User: The target is a bacterial enoyl-ACP reductase-like protein.

Target sequence: MTVSGGGAIVNVSSAAATLGSPGEYVHYAAAKGAVDTMTVGLSKEVGPAGIRVNAVAPGVIRTEFHADPERPDKLGPSTPLGRPGLPEEIAGAVAWLLSPDASYATGTVMRVAGGR

Starting nanobody, numbered sequentially: EVQLLESGGGLVQPGGSLRLSCAASGRTEGILLMGWFRQAPGKGREFVATIIVSNGRTYYGDSVKGRFTISRDNSKNTAYLQMNSLRAEDTAVYYCAALAEEPVSEGLYIFEFYWGQGTQVTVSS

Computed backbone of the complex, before any changes:
């Protein structure tokens, strides 16, 4: 996933949500590696032009919209923070990376995953 | 999926004000963040402002800080950009954007950005 904003780009790397269906999940998982590598490479190419490029890589996130609330509650305790993350915790990272408060951040793949 | 519709663009004199609106529809309960970007002719798309849905925290680009205010009406799934003290340099197409969770299959979700079609703001004497 990519977001383009003048002077700052934030990619959202593939979710760490549990993969359940073959085929589509294989393509999705493979794309995560490409997003991470592209983030680092592009940041080096466009850094001299003042453009920052970063990614957020989410871990286990509790979503209220999915019908399977048990999955985050089962996986979350195994993280160092002992819980699943909240969707707004991902949104906050994305918003910060887009903002000028992150002016020295480029080329990072920011894991927001409770320590996993 | 989420659809975004901007409104409120137009012509305005330097020093004037304008308020943009972005109405979200579709799967709006998954929206985590709404924001505004702009693209002036011959330039790349520039971050303007964002607001986090859950806690109202806002972030602004340096070129607009102090002059523009983003806000949101939770009950209407609508984000607003109040633009004050407008300058010729603010002339651009303004795009609404939203970050939302999207389910892909059972137990799997991604985070996806959605974009509106844009609304033109022209600041000219």
């Amino acid at each position: 996933m990519t977001v383009s904003g003048g002077g700052a780009i934030v990619n959202v790397s593939s979710a760490a949500a549990t993969l359940g269906s073959p085929g589509e999940y294989v393509h999705y998982a493979a794309a995560k590696g490409a997003v991470d590598t592209m983030t680092v490479g592009l940041s080096k190419e466009v850094g001299p032009a003042g453009i920052r490029v970063n990614a957020v890589a989410p871990g286990v996130i509790r979503t209220e919209f999915h019908a399977d609330p048990e999955r985050p509650d089962k996986l979350g305790p195994s993280t160092p923070l002992g819980r699943p993350g909240l969707p707004e915790e991902i949104a906050g990272a994305v918003a910060w990376l887009l903002s000028p408060d992150a002016s020295y951040a480029t080329g990072t793949v920011m894991r927001v995953a409770g320590g996993r | 999926e989420v659809q975004l519709l901007e409104s409120g663009g137009g012509l305005v004199q330097p020093g004037g004000s304008l308020r943009l609106s972005c109405a979200a529809s579709g799967r709006t309960e998954g929206i985590l963040l709404m924001g505004w970007f702009r693209q002036a002719p011959g330039k790349g798309r520039e971050f303007v402002a964002t607001i986090i849905v859950s806690n109202g925290r806002t972030y602004y680009g340096d070129s607009v800080k102090g002059r523009f205010t983003i806000s949101r009406d939770n009950s209407k799934n609508t984000a607003y950009l109040q633009m004050n003290s407008l300058r010729a340099e603010d002339t651009a197409v303004y795009y609404c954007a939203a970050l939302a969770e999207e389910p892909v299959s059972e137990g799997l979700y991604i985070f996806e950005f959605y974009w509106g079609q844009g609304t033109q703001v022209t600041v000219s004497s």

Reply: Every structure and binding outcome here is a computational prediction, not a measurement.

User: What do p.Thr50Gln and p.Ile52Tyr do in the binder's CDR2?

Reply: Both original residues touch Ala95 on a target helix, and Ile52 also meets its Ala91. This design ranks far worse, with no reliable pose. The larger side chains may crowd the helix, but neither can be blamed individually.

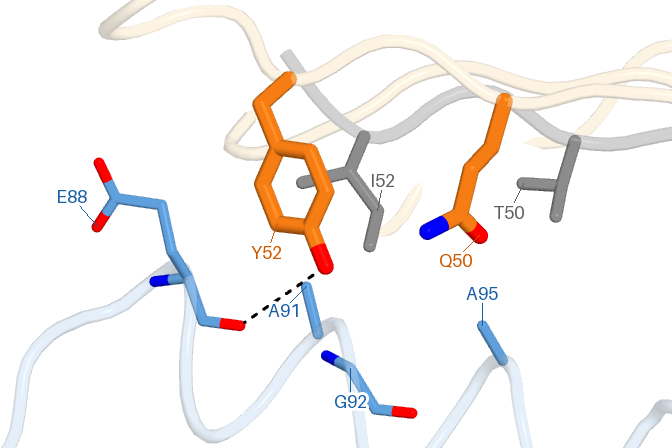
Substitutions p.Thr50Gln and p.Ile52Tyr near target Ala91 and Ala95, with old side chains gray, new ones orange and target residues blue. Only one of the repeated predictions is pictured each time, with dashes for its possible hydrogen bonds; the discussion ignores those that don't recur across predictions.

User: And p.Phe111His in CDR3?

Reply: Phe111 rests against target Val12, Pro58 and Ile90. Predicted affinity is far lower with histidine, and no dependable pose emerges. A smaller, polar ring probably suits this hydrophobic patch poorly.

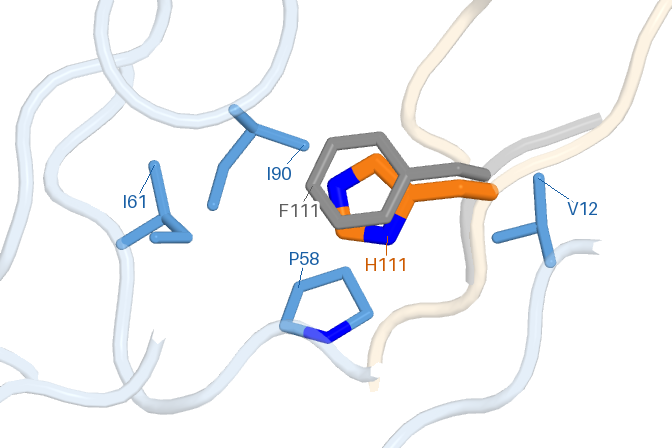
Substitution p.Phe111His beside target Val12, Pro58 and Ile90.

User: What about p.Leu99Phe, also in CDR3?

Reply: Leu99 touches target Val94. The variant is a better predicted binder and becomes the working design. Phe99 keeps that contact and adds target Ile90 and Ala91, suggesting that the ring covers more of the helix's nonpolar face.

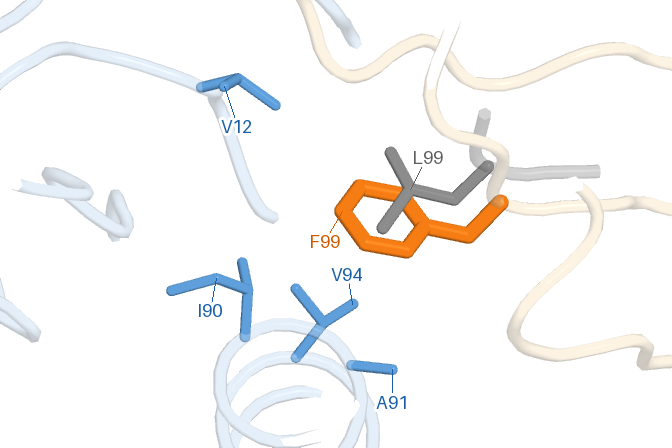
Substitution p.Leu99Phe beside target Ile90, Ala91 and Val94.

User: How does p.Tyr59Leu with p.Phe99Glu fare?

Reply: Tyr59 in CDR2 meets target Ala95 and Ser99, while binder Phe99 covers that helix face. The pair is predicted to be severely damaging, leaving no trustworthy pose. Burying a charge at position 99 is a plausible cause, though the leucine may contribute.

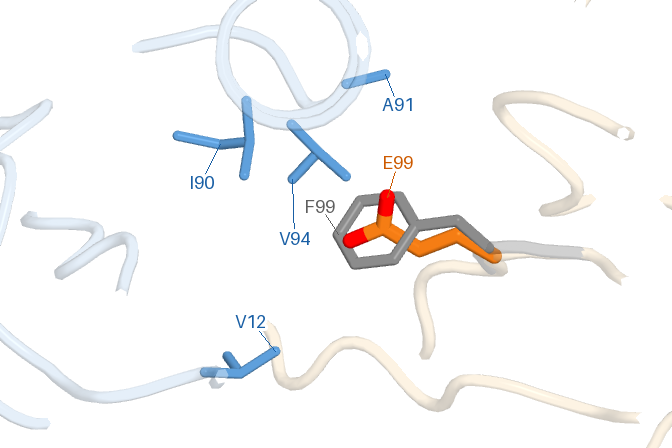
Substitution p.Phe99Glu, laid onto the earlier pose, near target Ile90, Ala91 and Val94.

User: And p.Tyr59Asp with p.Tyr109Arg?

Reply: Tyr59 touches target Ala95 and Ser99, and Tyr109 in CDR3 touches target Thr63. The design ranks about the same and is not kept. Asp59 retains only target Ser99, Arg109 adds target Ile61, and a framework backbone hydrogen bond to target Gly6 disappears. Gains and losses may cancel.

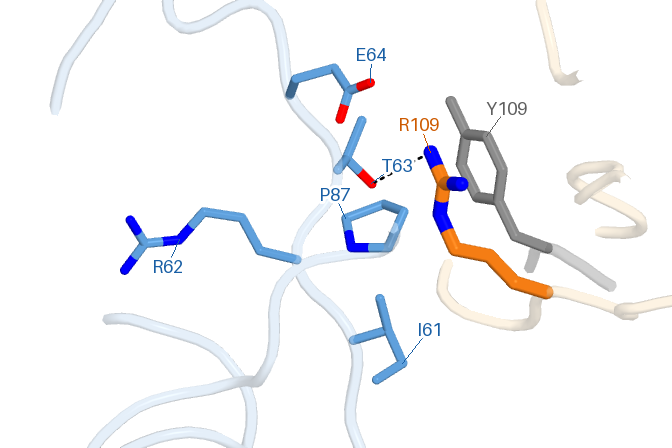
Substitution p.Tyr109Arg near target Ile61 and Thr63.

User: What does p.Leu108Phe do?

Reply: Leu108 in CDR3 has no consistent partner in the working design. Predicted affinity is essentially unchanged, so leucine stays. The ring reaches target Tyr25 and Tyr28, but those contacts apparently add little.

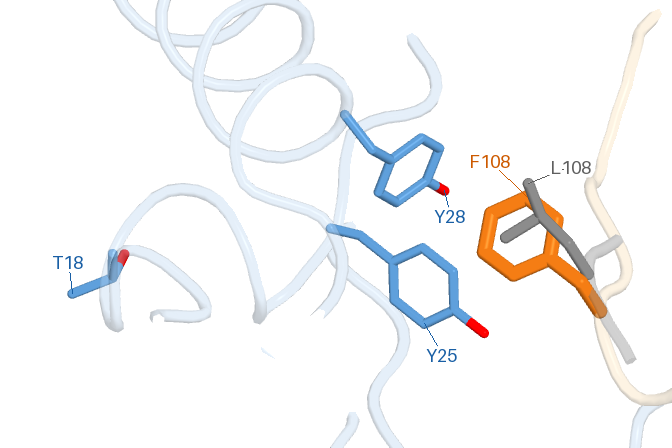
Substitution p.Leu108Phe near target Tyr25 and Tyr28.

User: What about p.Ile52Leu with p.Tyr109Phe?

Reply: Here Ile52 touches target Ala95, and Tyr109 touches target Thr63. The pair is expected to enhance affinity, and both join the working design. Leu52 spans target Ala91, Gly92 and Ala95, while Phe109 meets target Ile61, Thr63 and Phe65. Leucine's shape may fit the helix's small residues, and losing the hydroxyl may help the ring settle among nonpolar neighbors. Either could account for the gain.

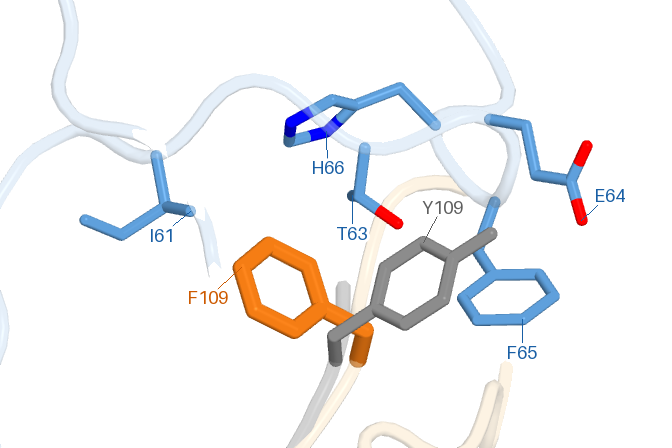
Substitution p.Tyr109Phe beside target Ile61, Thr63 and Phe65.

User: And p.Glu102Val with p.Leu108Gly, both in CDR3?

Reply: Glu102 grazes target Phe65, and Leu108 now contacts target Tyr28. This ranks better and becomes the working design. Val102 still only grazes Phe65, and Gly108 brushes target Gly20 and Phe65, but binder Gly107 gains a backbone-to-backbone hydrogen bond with target Ala67. Binder Phe113 also reaches target Leu98. Glycine's flexibility may let the loop settle, although the valine's share is unknown.

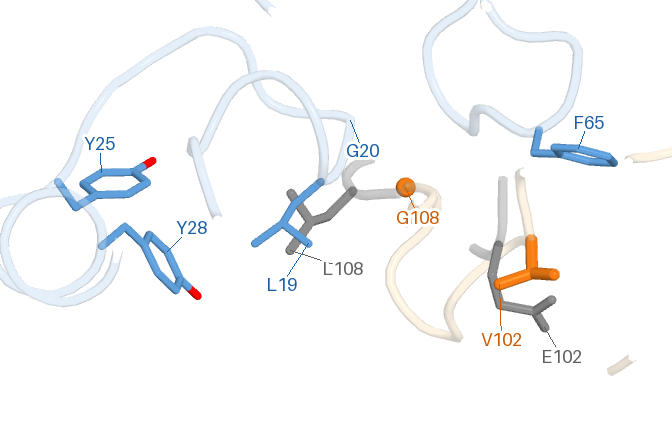
Substitutions p.Glu102Val and p.Leu108Gly near target Gly20, Tyr28 and Phe65.

User: What happens with p.Ser54Lys in CDR2?

Reply: Ser54 lies against target Glu88. Lysine is predicted to be tolerated, without benefit, and is not adopted. It touches the same glutamate with no modelled salt bridge, so the opposite charges seem to offer little.

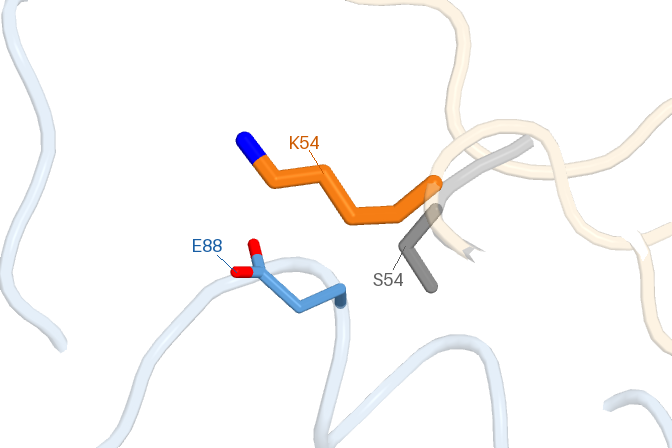
Substitution p.Ser54Lys beside target Glu88.

User: How about p.Val102Phe with p.Phe113Met?

Reply: Val102 skims target Phe65, while Phe113 in CDR3 sits against target Val94 and Leu98. The result is a poorer predicted binder and is set aside. Phe102 remains peripheral, and Met113 only brushes Leu98. Losing the ring's helix contacts is the likelier cause, though it is not isolated.

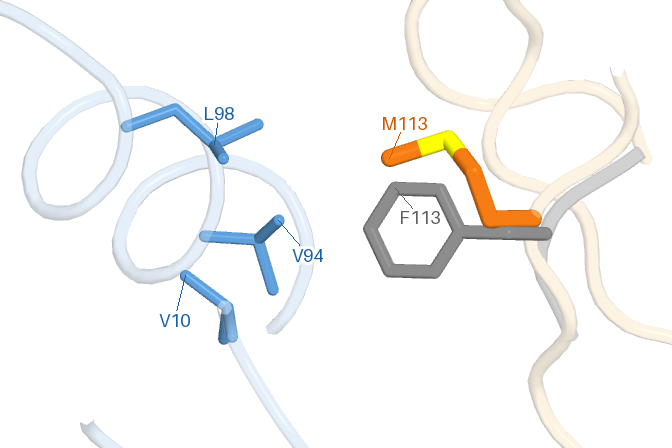
Substitution p.Phe113Met near target Val94 and Leu98.

User: And p.Thr50Phe with p.Gly107Thr?

Reply: Thr50 now only grazes target Ala95, and Gly107 makes the backbone bond to target Ala67. These substitutions are expected to reduce affinity sharply. Phe50 reaches target Ala95 and Leu98, which lose their contacts with binder Leu52 and Phe47 respectively. Thr107 loses the bond and merely skims target Thr18, Leu19 and Gly20. Crowding at the helix, a disturbed loop or both could be responsible.

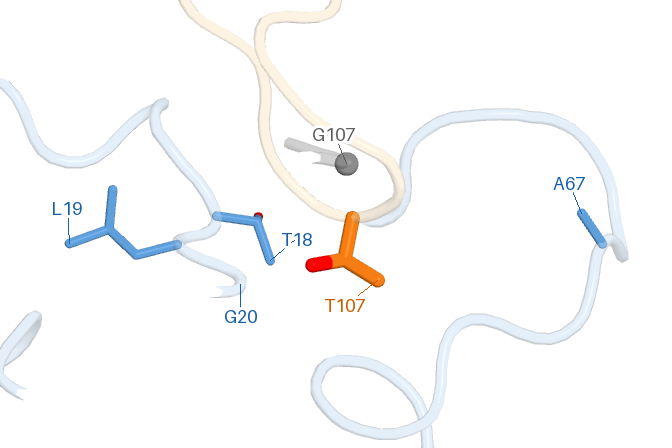
Substitution p.Gly107Thr near target Thr18, Leu19, Gly20 and Ala67.

User: What do p.Phe109Leu and p.Phe111Thr do together?

Reply: Phe109 contacts target Ile61, Thr63 and Phe65, and Phe111 contacts target Val12, Pro58, Pro87 and Ile90. The design ranks far worse. The binder shifts, with Leu109 meeting target Pro58, Ile61, Thr63 and Ile90, while Thr111 hardly reaches target Met1 and Val12. Given the histidine result, losing Phe111 probably matters most, though both changes may count.

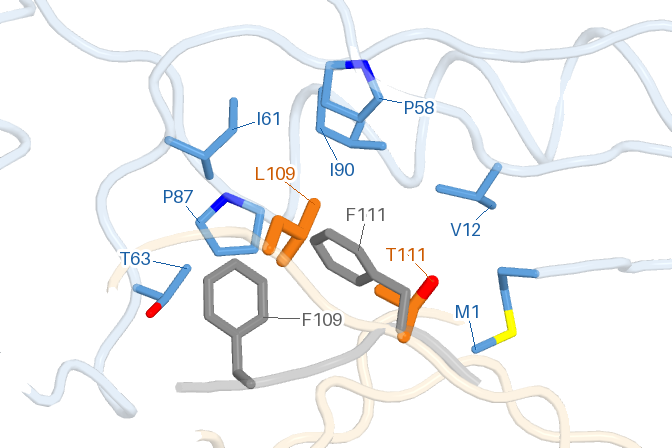
Substitutions p.Phe109Leu and p.Phe111Thr near target Val12, Pro58, Ile61 and Ile90, with the old binder laid onto the new pose.

User: What about p.Phe99Trp with p.Phe113Leu?

Reply: Phe99 covers target Ile90, Ala91 and Val94, and Phe113 meets target Val94 and Leu98. Predicted affinity is lower, so the working design stands. In an altered pose, Trp99 occupies Val94 and Leu98, Leu113 has no lasting contact, and the bond to target Ala67 is gone. Tryptophan may be too bulky, leucine too short, or both.

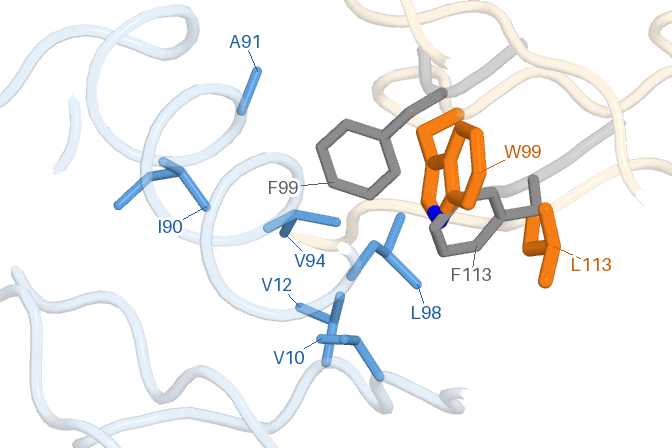
Substitutions p.Phe99Trp and p.Phe113Leu near target Ile90, Ala91, Val94 and Leu98.

User: And p.Arg57Lys in CDR2?

Reply: Arg57 has no stable contact with the target. The ranking hardly moves, and arginine stays. Lysine finds no partner either, as might be expected for a conservative swap outside the contact surface.

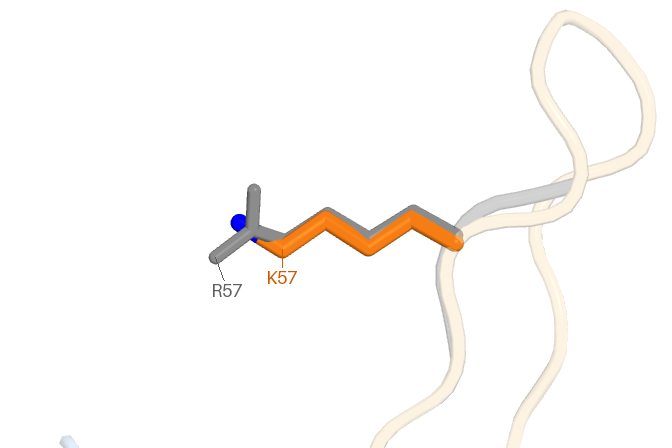
Substitution p.Arg57Lys, with no target residue near enough to draw.

User: How does p.Phe113Tyr fare?

Reply: Phe113 rests on target Val94 and Leu98. Tyrosine gives a comparable predicted binder and is not carried forward. It keeps Val94, trades Leu98 for target Thr2 and Val3, and hydrogen-bonds to the backbone of target Val10. That bond may only repay the cost of taking the hydroxyl out of water.

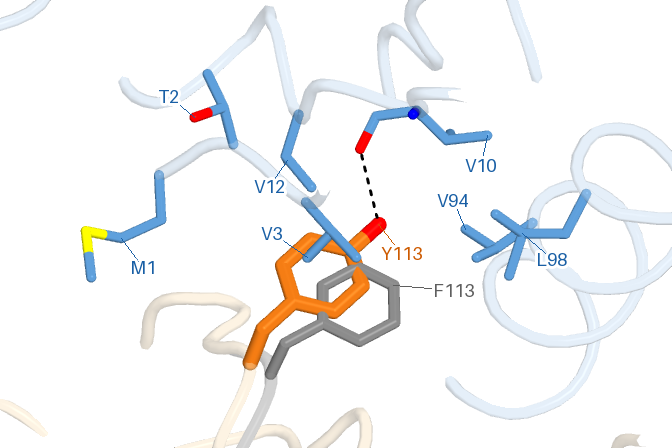
Substitution p.Phe113Tyr near target Thr2, Val3, Val10, Val94 and Leu98.

User: Which design is best overall?

Reply: The working design carrying p.Ile52Leu, p.Leu99Phe, p.Glu102Val, p.Leu108Gly and p.Tyr109Phe. It ranks far better than the start, with moderate confidence in its predicted interface.

Final sequence: EVQLLESGGGLVQPGGSLRLSCAASGRTEGILLMGWFRQAPGKGREFVATILVSNGRTYYGDSVKGRFTISRDNSKNTAYLQMNSLRAEDTAVYYCAAFAEVPVSEGGFIFEFYWGQGTQVTVSS

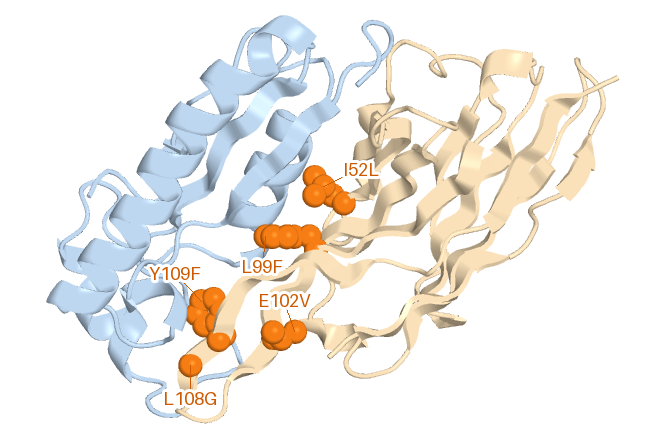
The final complex, with the target pale blue, the binder pale orange and side chains that differ from the start as orange spheres.

User: What does this target want from a binder?

Reply: The predictions favor well-fitted hydrophobic side chains along the target helix from Pro87 to Leu98 and the neighboring Val12 and Pro58. On the binder, that means phenylalanine at 111 and at 99, the only gain traced to a single substitution, plus phenylalanine or tyrosine at 113. Leu52 with Phe109 is favored as a pair, as is Val102 with Gly108, alongside a Gly107 whose backbone bonds to target Ala67.

The predictions argue against small or polar residues at binder position 111. From paired substitutions only, they also caution against bulk at 50, tyrosine at 52, glutamate or tryptophan at 99, threonine at 107 and losing the ring at 113. Lysine at 54 or 57 and phenylalanine at 108 bring no predicted advantage.